# A Nanobody at the D89 Loop of an E3 Ubiquitin Ligase

D89 is the residue to watch on this target. It is an aspartate at the point where a strand gives way to a loop, and it carries a negative charge into the middle of the binding site. Around it the surface changes character quickly. T80, M82, K87 and W88 lie on neighboring strands, S90, I91 and P92 continue the loop, and I118 and L122 offer a greasy patch on a helix, with R114 nearby. A second loop, K101 to N104, is polar and has exposed backbone.

The target is an E3 ubiquitin-protein ligase from Acanthomorphata, a group of spiny-finned fishes; the sequence may be one domain of it. Enzymes of this class help attach ubiquitin to other proteins. All structures and binding outcomes here are computed, and none has been measured.

Target sequence: MGHNGPHELLNSVHEYTWISEGSVVKITYVIPDGIQSVDHPAPGQPFTGGTFEAFLPDCAQTRRLLPRLREAFSRGHTFTVMGGKVKWDSIPHKTSLHGGKTTNGYPDSTYLNRLSTILTSLGIP

The binder is a nanobody, a single antibody domain that binds mainly through three loops, CDR1 to CDR3. Its residues are numbered sequentially along the chain, not by an antibody scheme.

Starting nanobody: QVQLQESGGGLVQAGGSLRLSCAVSGITFSNLIMYWYRQAPGKQRELVAIISISGIEIYADSAKGRFTISRDNTKNTVYLQMDNLKPEDTAVYYCNAEDGGRNYWGQGTQVTVSS

The two are predicted to dock like this:
């Protein structure tokens, strides 16, 4: 397989979780350190993992997106390895609650629709 | 200072082609997710295409089959090849870069498709 994502790099280790904290859903991705696969720039070399967090408003549209985001992560669309480090790849995430679009934060009134469009384009309706 | 500079826009007849370019400076280009957006008068800015760090290409429905996004990391440039242009494609086209924590925008280039 050799796709980006914890399940592709380490069998059955993490991992996508989410919690609701008031009006905000926080997604947490945990990616351990590992060895790059043939689909990464330097196969056989190590990479540094990390814990990656993202935020969405807690609403019905978000709730419908959460299983689709999990599927995208399972398929290896969410992250890649570049320069020995895990990086966000094809799926935009809001990593800030504030600062608007400039800082990958809110407000951003078109974000949830864009996310849905991207997931549909990746074959995850 | 991060700068994104679009070029290649202009006036073209329906059915024609244009290639937009966006040159990026002030940041490591190979670490960026690159986007093309467009905005027609009186409309919201809409996504056209994405090319990820790993080279995954994603297209909006309006662009599929007619537009091709590509990147050249040696020239720090992203491209949008637009074929079979229609009057509905008339808009200002913007490139946008994302480095995982920051988001950067170009000034835009006008594309006008006459019938």
């Amino acid at each position: 397989m050799g796709h980006n994502g914890p399940h592709e790099l380490l069998n059955s280790v993490h991992e996508y979780t989410w919690i609701s904290e008031g009006s905000v859903v926080k997604i947490t991705y945990v990616i351990p350190d590992g060895i790059q696969s043939v689909d990464h720039p330097a196969p056989g070399q190590p990479f540094t993992g990390g814990t990656f967090e993202a935020f969405l408003p807690d609403c019905a549209q978000t709730r419908r997106l959460l299983p689709r985001l999990r599927e995208a992560f399972s398929r290896g669309h969410t992250f890649t390895v570049m320069g020995g480090k895990v990086k966000w790849d094809s799926i935009p995430h809001k990593t800030s609650l504030h600062g608007g679009k400039t800082t990958n934060g809110y407000p951003d009134s078109t974000y949830l629709n864009r996310l849905s469009t991207i997931l549909t384009s990746l074959g995850i309706p | 200072q991060v700068q994104l500079q679009e070029s290649g826009g202009g006036l073209v007849q329906a059915g024609g082609s244009l290639r937009l370019s966006c040159a990026v400076s002030g940041i490591t280009f190979s670490n960026l997710i690159m986007y093309w957006y467009r905005q027609a008068p009186g409309k919201q800015r809409e996504l056209v295409a994405i090319i990820s760090i790993s080279g995954i290409e994603i297209y909006a429905d309006s662009a599929k089959g007619r537009f091709t996004i590509s990147r050249d990391n040696t020239k720090n440039t992203v491209y949008l090849q637009m074929d079979n242009l229609k009057p509905e494609d008339t808009a200002v086209y913007y490139c946008n870069a994302e480095d995982g924590g920051r988001n950067y925008w170009g000034q835009g280039t006008q594309v006008t498709v006459s019938s």

In the starting model, CDR2 does much of the work. The binder's S52 and S54 hydrogen-bond to D89, I53 sits against T80, M82 and K87, and I50 and I58 cover the helix. I33 in CDR1 lies against D89. In CDR3, E98 and N103 reach the polar loop. Each trial below makes one replacement in the working design, the best version so far.

## Trial 1: E98D

The replacement shortens an acidic side chain in CDR3, and predicted affinity increases by a large margin. E98 hydrogen-bonds to the target's N104 and also rests against it. D98 keeps the hydrogen bond with less packing, while I58, in CDR2, gains a contact with S90. The shorter acid probably suits the space beside N104 better, though the contacts alone do not account for so large a gain. D98 joins the working design.

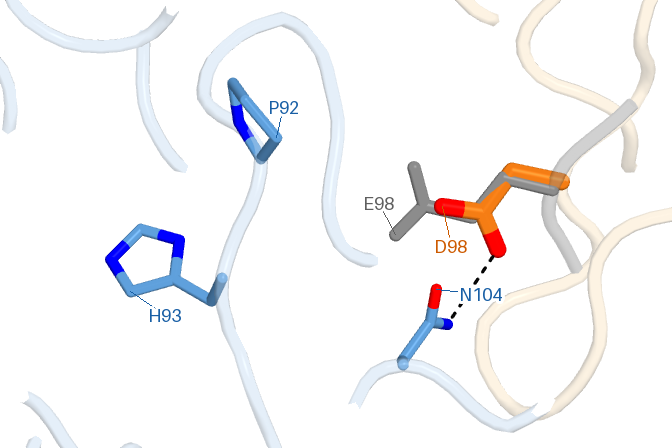
Close-up of E98D, with the old side chain in gray, the new one in orange and target residues P92, H93 and N104 in blue. Throughout, dashed lines are the polar contacts of just the one model drawn; a bond that most other predictions lack is treated as absent in the text.

## Trial 2: I33D

Here an oily CDR1 residue becomes an acid, and computed binding goes down sharply. I33 packs against the target's D89. With D33 the model no longer settles on a reliable placement of the nanobody, so there are no new contacts to compare. The likely problem is charge, since two aspartates would face each other where a neutral side chain had been. I33 stays.

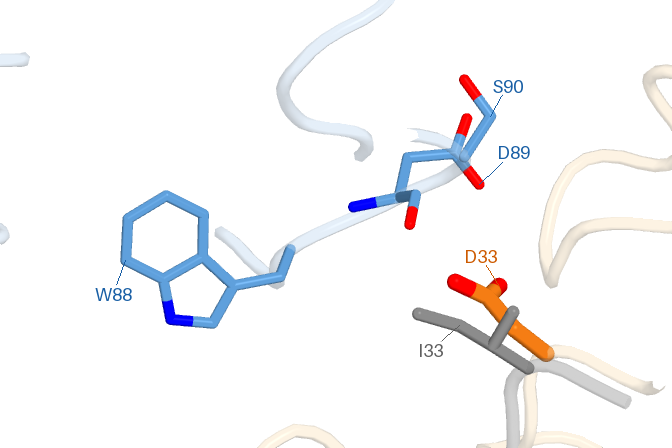
Close-up of I33D, with target residues W88, D89 and S90.

## Trial 3: I56G

In CDR2, I56 loses its whole side chain, and predicted affinity decreases greatly. The isoleucine rests on the target's S90, a modest contact at the edge of the loop. The glycine version yields no dependable binding pose. Glycine removes the hydrophobic surface and also makes the backbone more flexible, and either could contribute; the model does not separate them. The working design keeps I56.

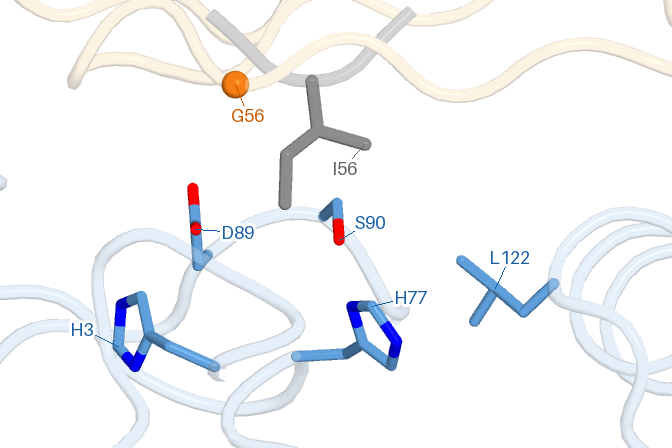
Close-up of I56G, with target residues H3, H77, D89, S90 and L122.

## Trial 4: S54V

Swapping this CDR2 serine for valine leaves computed binding far weaker. S54 holds the target's D89 twice, once through its backbone and once through its side chain. Valine is not much larger than serine, but it has no hydroxyl group, so the side-chain hydrogen bond cannot form. That loss is a plausible cause, although the model gives no trustworthy pose in which to check it. S54 is retained.

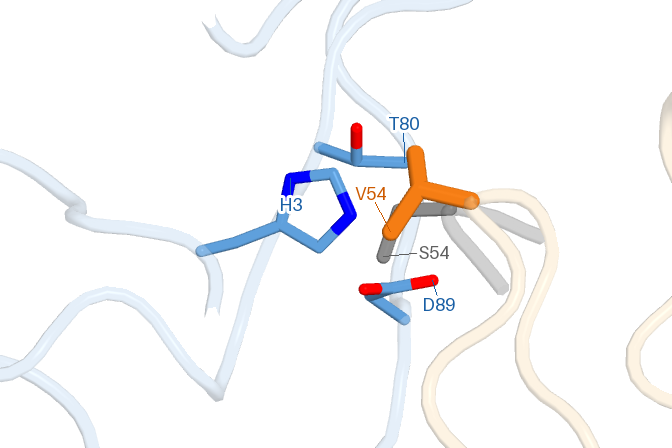
Close-up of S54V, the variant laid onto the earlier design's pose, with target residues H3, T80 and D89.

## Trial 5: I58V

This replacement trims one carbon from a CDR2 side chain, and predicted affinity is essentially unchanged. I58 touches the target's S90 and lies against I118 and L122 on the helix. V58 gives up the S90 contact but still covers both helix residues. The result suggests that a branched, oily side chain is what matters here, more than its exact length. With no gain to carry forward, I58 remains.

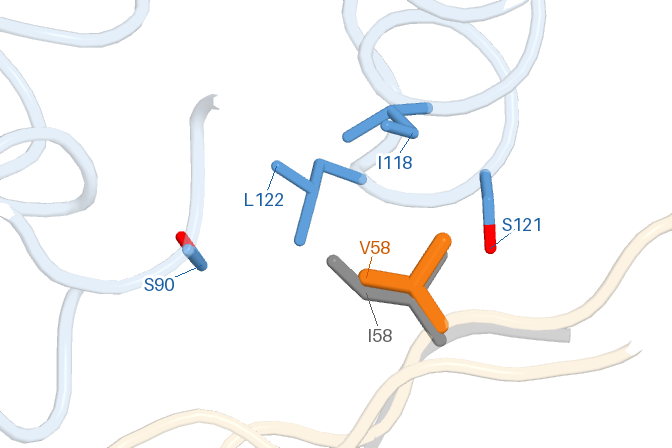
Close-up of I58V, with target residues S90, I118, S121 and L122.

## Trial 6: G100K

A CDR3 glycine becomes a long, positively charged lysine, and computed binding falls steeply. G100 makes only slight contact with the target's W88, T95 and N104, but it lies close to all three. K100 leaves the model without a credible pose. The simplest inference is crowding: a close-fitting stretch of loop has to make room for a large side chain. G100 stays in the working design.

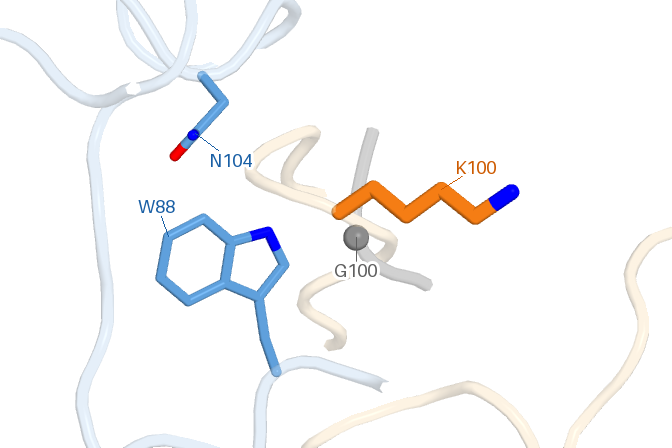
Close-up of G100K, with target residues W88 and N104.

## Trial 7: G100D

The same glycine now receives a shorter side chain of opposite charge, and again predicted affinity decreases by a wide margin. This time there is a pose to examine. D100 forms a salt bridge with the target's K87, which looks attractive in isolation. Elsewhere in CDR3, however, D98 loses its hydrogen bond to N104, and N103 loses both its hydrogen bond to N104 and its packing on T102. The new side chain seems to disturb the loop around it, and one salt bridge does not make up for that in the prediction. G100 is kept.

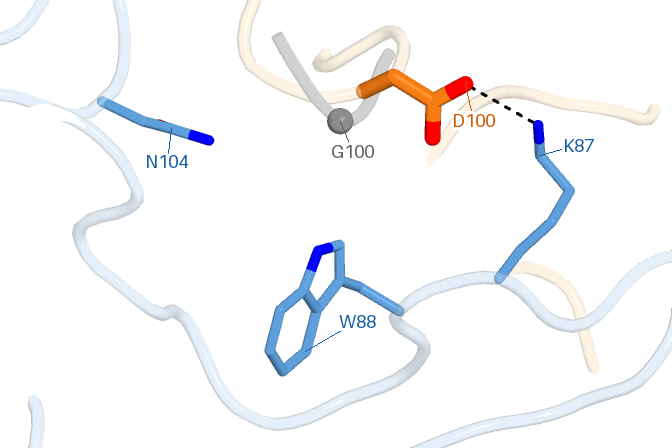
Close-up of G100D, with target residues K87, W88 and N104.

## Trial 8: N103T

With threonine in place of this CDR3 asparagine, computed binding goes down, though less severely than in the trials that lose their pose. In the working design, the side chain of N103 hydrogen-bonds to the backbone of the target's K101 and to the side chains of K101 and N104. Its backbone pairs with that of T102, and it also packs there. T103 keeps the backbone pairing and the bond to the backbone of K101, but loses the rest. Threonine's single hydroxyl probably cannot replace everything the amide does. N103 remains.

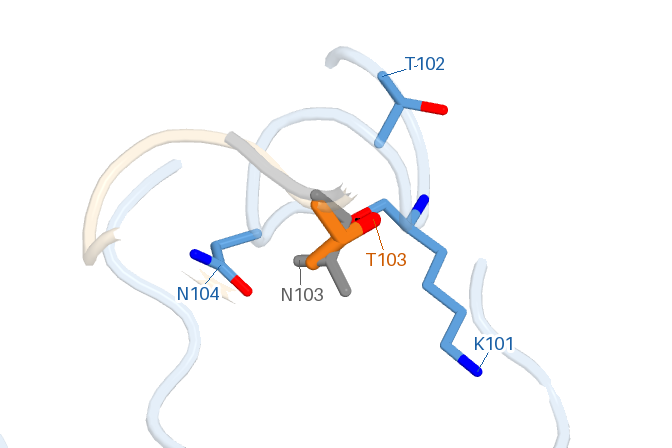
Close-up of N103T, with target residues K101, T102 and N104.

## Trial 9: S54G

Position 54 loses its side chain altogether, and predicted affinity drops heavily. Glycine can in principle keep a backbone hydrogen bond to the target's D89, but it has nothing with which to replace the one from the serine side chain. No reliable pose emerges, so the fate of the backbone bond is unknown. The missing hydroxyl is a reasonable explanation, with added loop flexibility as another possibility. S54 is carried forward.

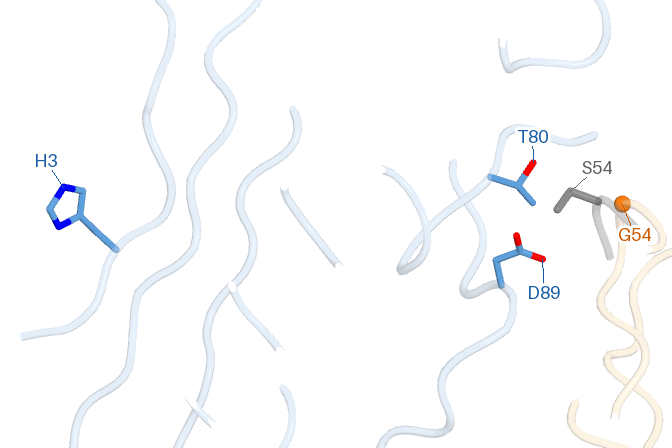
Close-up of S54G, with target residues H3, T80 and D89.

## Trial 10: N103S

Serine is a smaller polar choice at position 103, and computed binding is again weaker, by a clear but not extreme amount. S103 keeps the backbone pairing with the target's T102 and still packs there. It loses the side-chain hydrogen bonds to K101 and N104, and I58 in CDR2 loses its touch on S90. Like threonine, serine is polar but lacks the amide, which fits the idea that the amide earns its place. N103 stays.

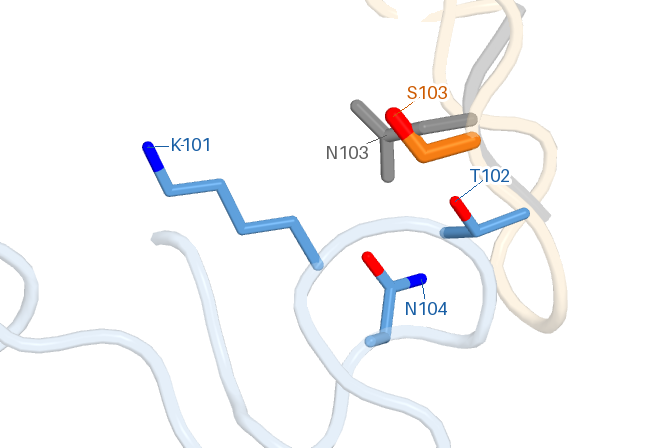
Close-up of N103S, with target residues K101, T102 and N104.

## Trial 11: S52D

This CDR2 serine becomes an aspartate, and predicted affinity decreases dramatically. S52 hydrogen-bonds to the target's D89 and packs on both D89 and S90. The acid puts a negative charge beside another one, so repulsion is the natural inference. The model finds no convincing pose for the variant, and the clash of charges cannot be seen directly. S52 is retained.

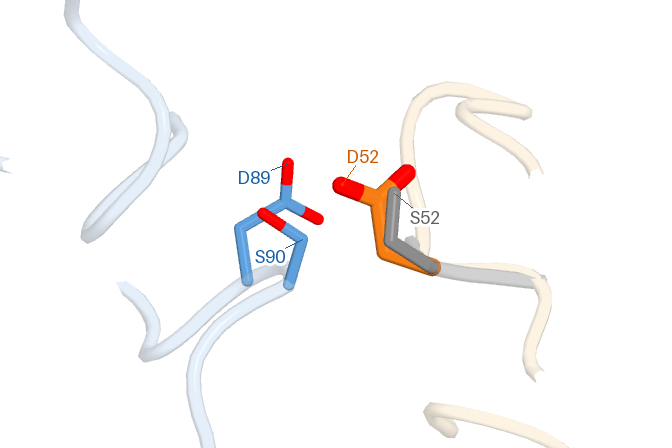
Close-up of S52D, the variant laid onto the earlier design's pose, with target residues D89 and S90.

## Trial 12: I33R

Arginine replaces the CDR1 isoleucine, and computed binding goes up. The side chain of R33 hydrogen-bonds to the backbone of the target's D89 and packs on S90 and P92. There is a cost: Y37 no longer packs on R114, and I56 and I58 lose their contacts with S90. A positive charge near D89 should be favorable, and arginine's long side chain can reach along the loop, which together may outweigh those losses. R33 enters the working design.

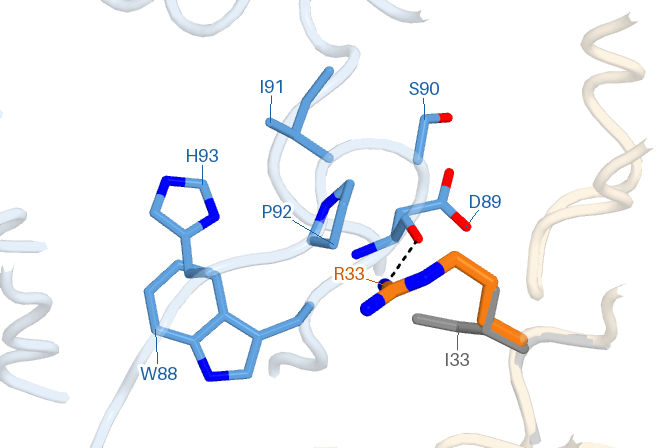
Close-up of I33R, with target residues W88, D89, S90, I91, P92 and H93.

## Trial 13: S54N

Asparagine keeps position 54 polar but makes it larger, and predicted affinity falls by a large amount. In the working design S54 hydrogen-bonds to the target's D89 through both backbone and side chain, and it also packs on T80. Asparagine can hydrogen-bond too, so lost polarity is not the explanation. Its greater size is the likelier fault, but the model offers no sound pose to confirm this. S54 holds its place.

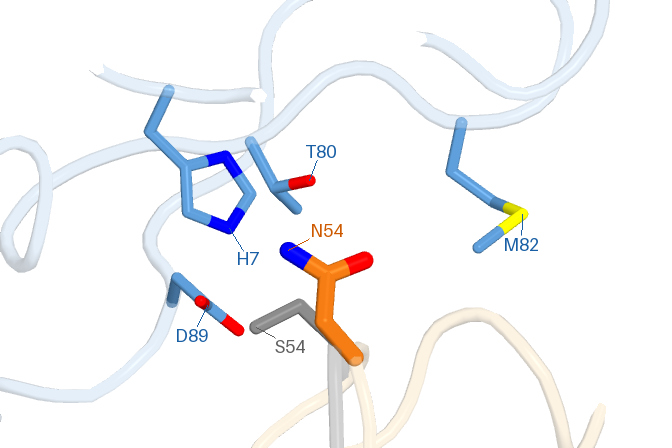
Close-up of S54N, the variant laid onto the earlier design's pose, with target residues H7, T80, M82 and D89.

## Trial 14: I53L

One oily CDR2 side chain replaces another of the same size but different branching, and predicted affinity increases. L53 keeps every listed contact of I53: packing on the target's T80, M82 and K87, and a backbone hydrogen bond to D89. The visible change is at R33, whose side chain adds a hydrogen bond to the backbone of I91. Leucine's shape may simply fit this patch better, but the contacts do not settle the matter. L53 is carried forward.

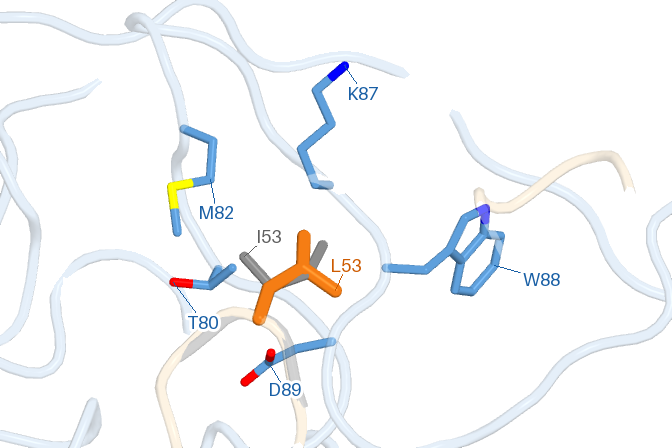
Close-up of I53L, with target residues T80, M82, K87, W88 and D89.

## Trial 15: G101V

A glycine near the tip of CDR3 becomes valine, and computed binding holds level. Both G101 and V101 only graze the target's T102, T103 and N104. The added side chain finds no new partner, which is consistent with the flat result. G101 stays.

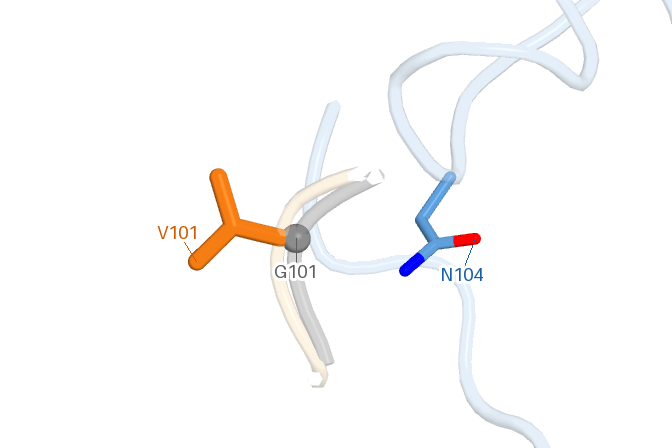
Close-up of G101V, with target residue N104.

## Trial 16: D98T

The CDR3 acid gives way to a neutral threonine, and predicted affinity decreases severely. D98 hydrogen-bonds to the target's N104. Threonine can also form hydrogen bonds, but it carries no negative charge, so the carboxylate appears to matter here. Without a dependable pose for T98, that remains an inference. D98 is kept.

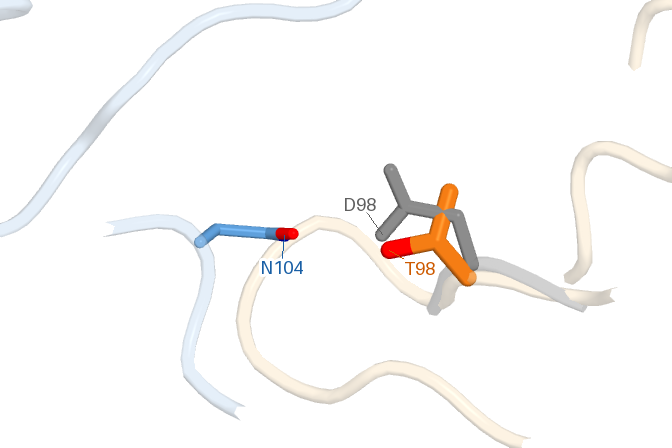
Close-up of D98T, the variant laid onto the earlier design's pose, with target residue N104.

## The final design

The best design overall is the one that carries E98D, I33R and I53L together. Its predicted affinity is far higher than that of the starting nanobody, and the model is confident in its interface.

Final nanobody: QVQLQESGGGLVQAGGSLRLSCAVSGITFSNLRMYWYRQAPGKQRELVAIISLSGIEIYADSAKGRFTISRDNTKNTVYLQMDNLKPEDTAVYYCNADDGGRNYWGQGTQVTVSS

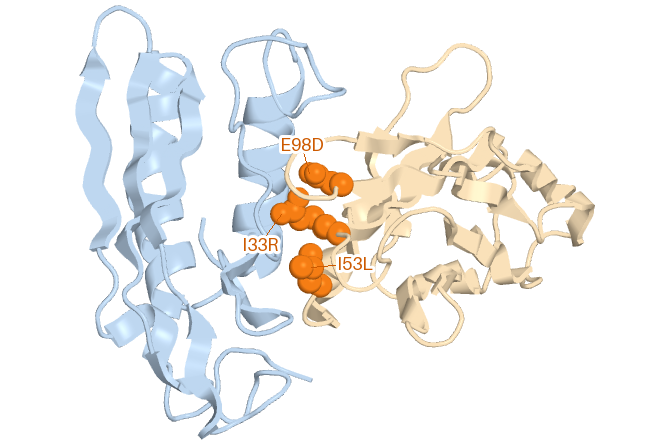
The whole final complex, with the target in pale blue, the binder in pale orange and the side chains that differ from the start as orange spheres.

## What this target wants from a binder

The predictions favor a binder that treats D89 as the anchor of the site. Small hydroxyl side chains suit it in CDR2: S52 and S54 both hydrogen-bond to it, and valine, glycine and asparagine all fail at position 54. Extra acids near D89 are best avoided, as the aspartates tried at positions 33 and 52 suggest. Arginine at 33 is the favored alternative, reaching the backbone of D89 and I91.

The hydrophobic patches call for oily side chains. Leucine is favored at 53, over T80, M82 and K87, while either isoleucine or valine serves at 58, against I118 and L122. I56 should not be reduced to glycine, though the reason is less certain, because its contact with S90 later disappears in a better design.

Facing the polar loop, CDR3 needs a short acid at 98 for N104 and an asparagine at 103 for K101, T102 and N104. Position 100 is best left as glycine, since side chains of either charge are predicted to harm binding there, even when one gains a salt bridge. Position 101 tolerates valine but gains nothing from it.

The broader lesson is that a new contact is worth only what it leaves intact. In these models, an added charge helps where the surroundings can accept it and hurts where it repels a neighbor or disturbs a close-fitting loop.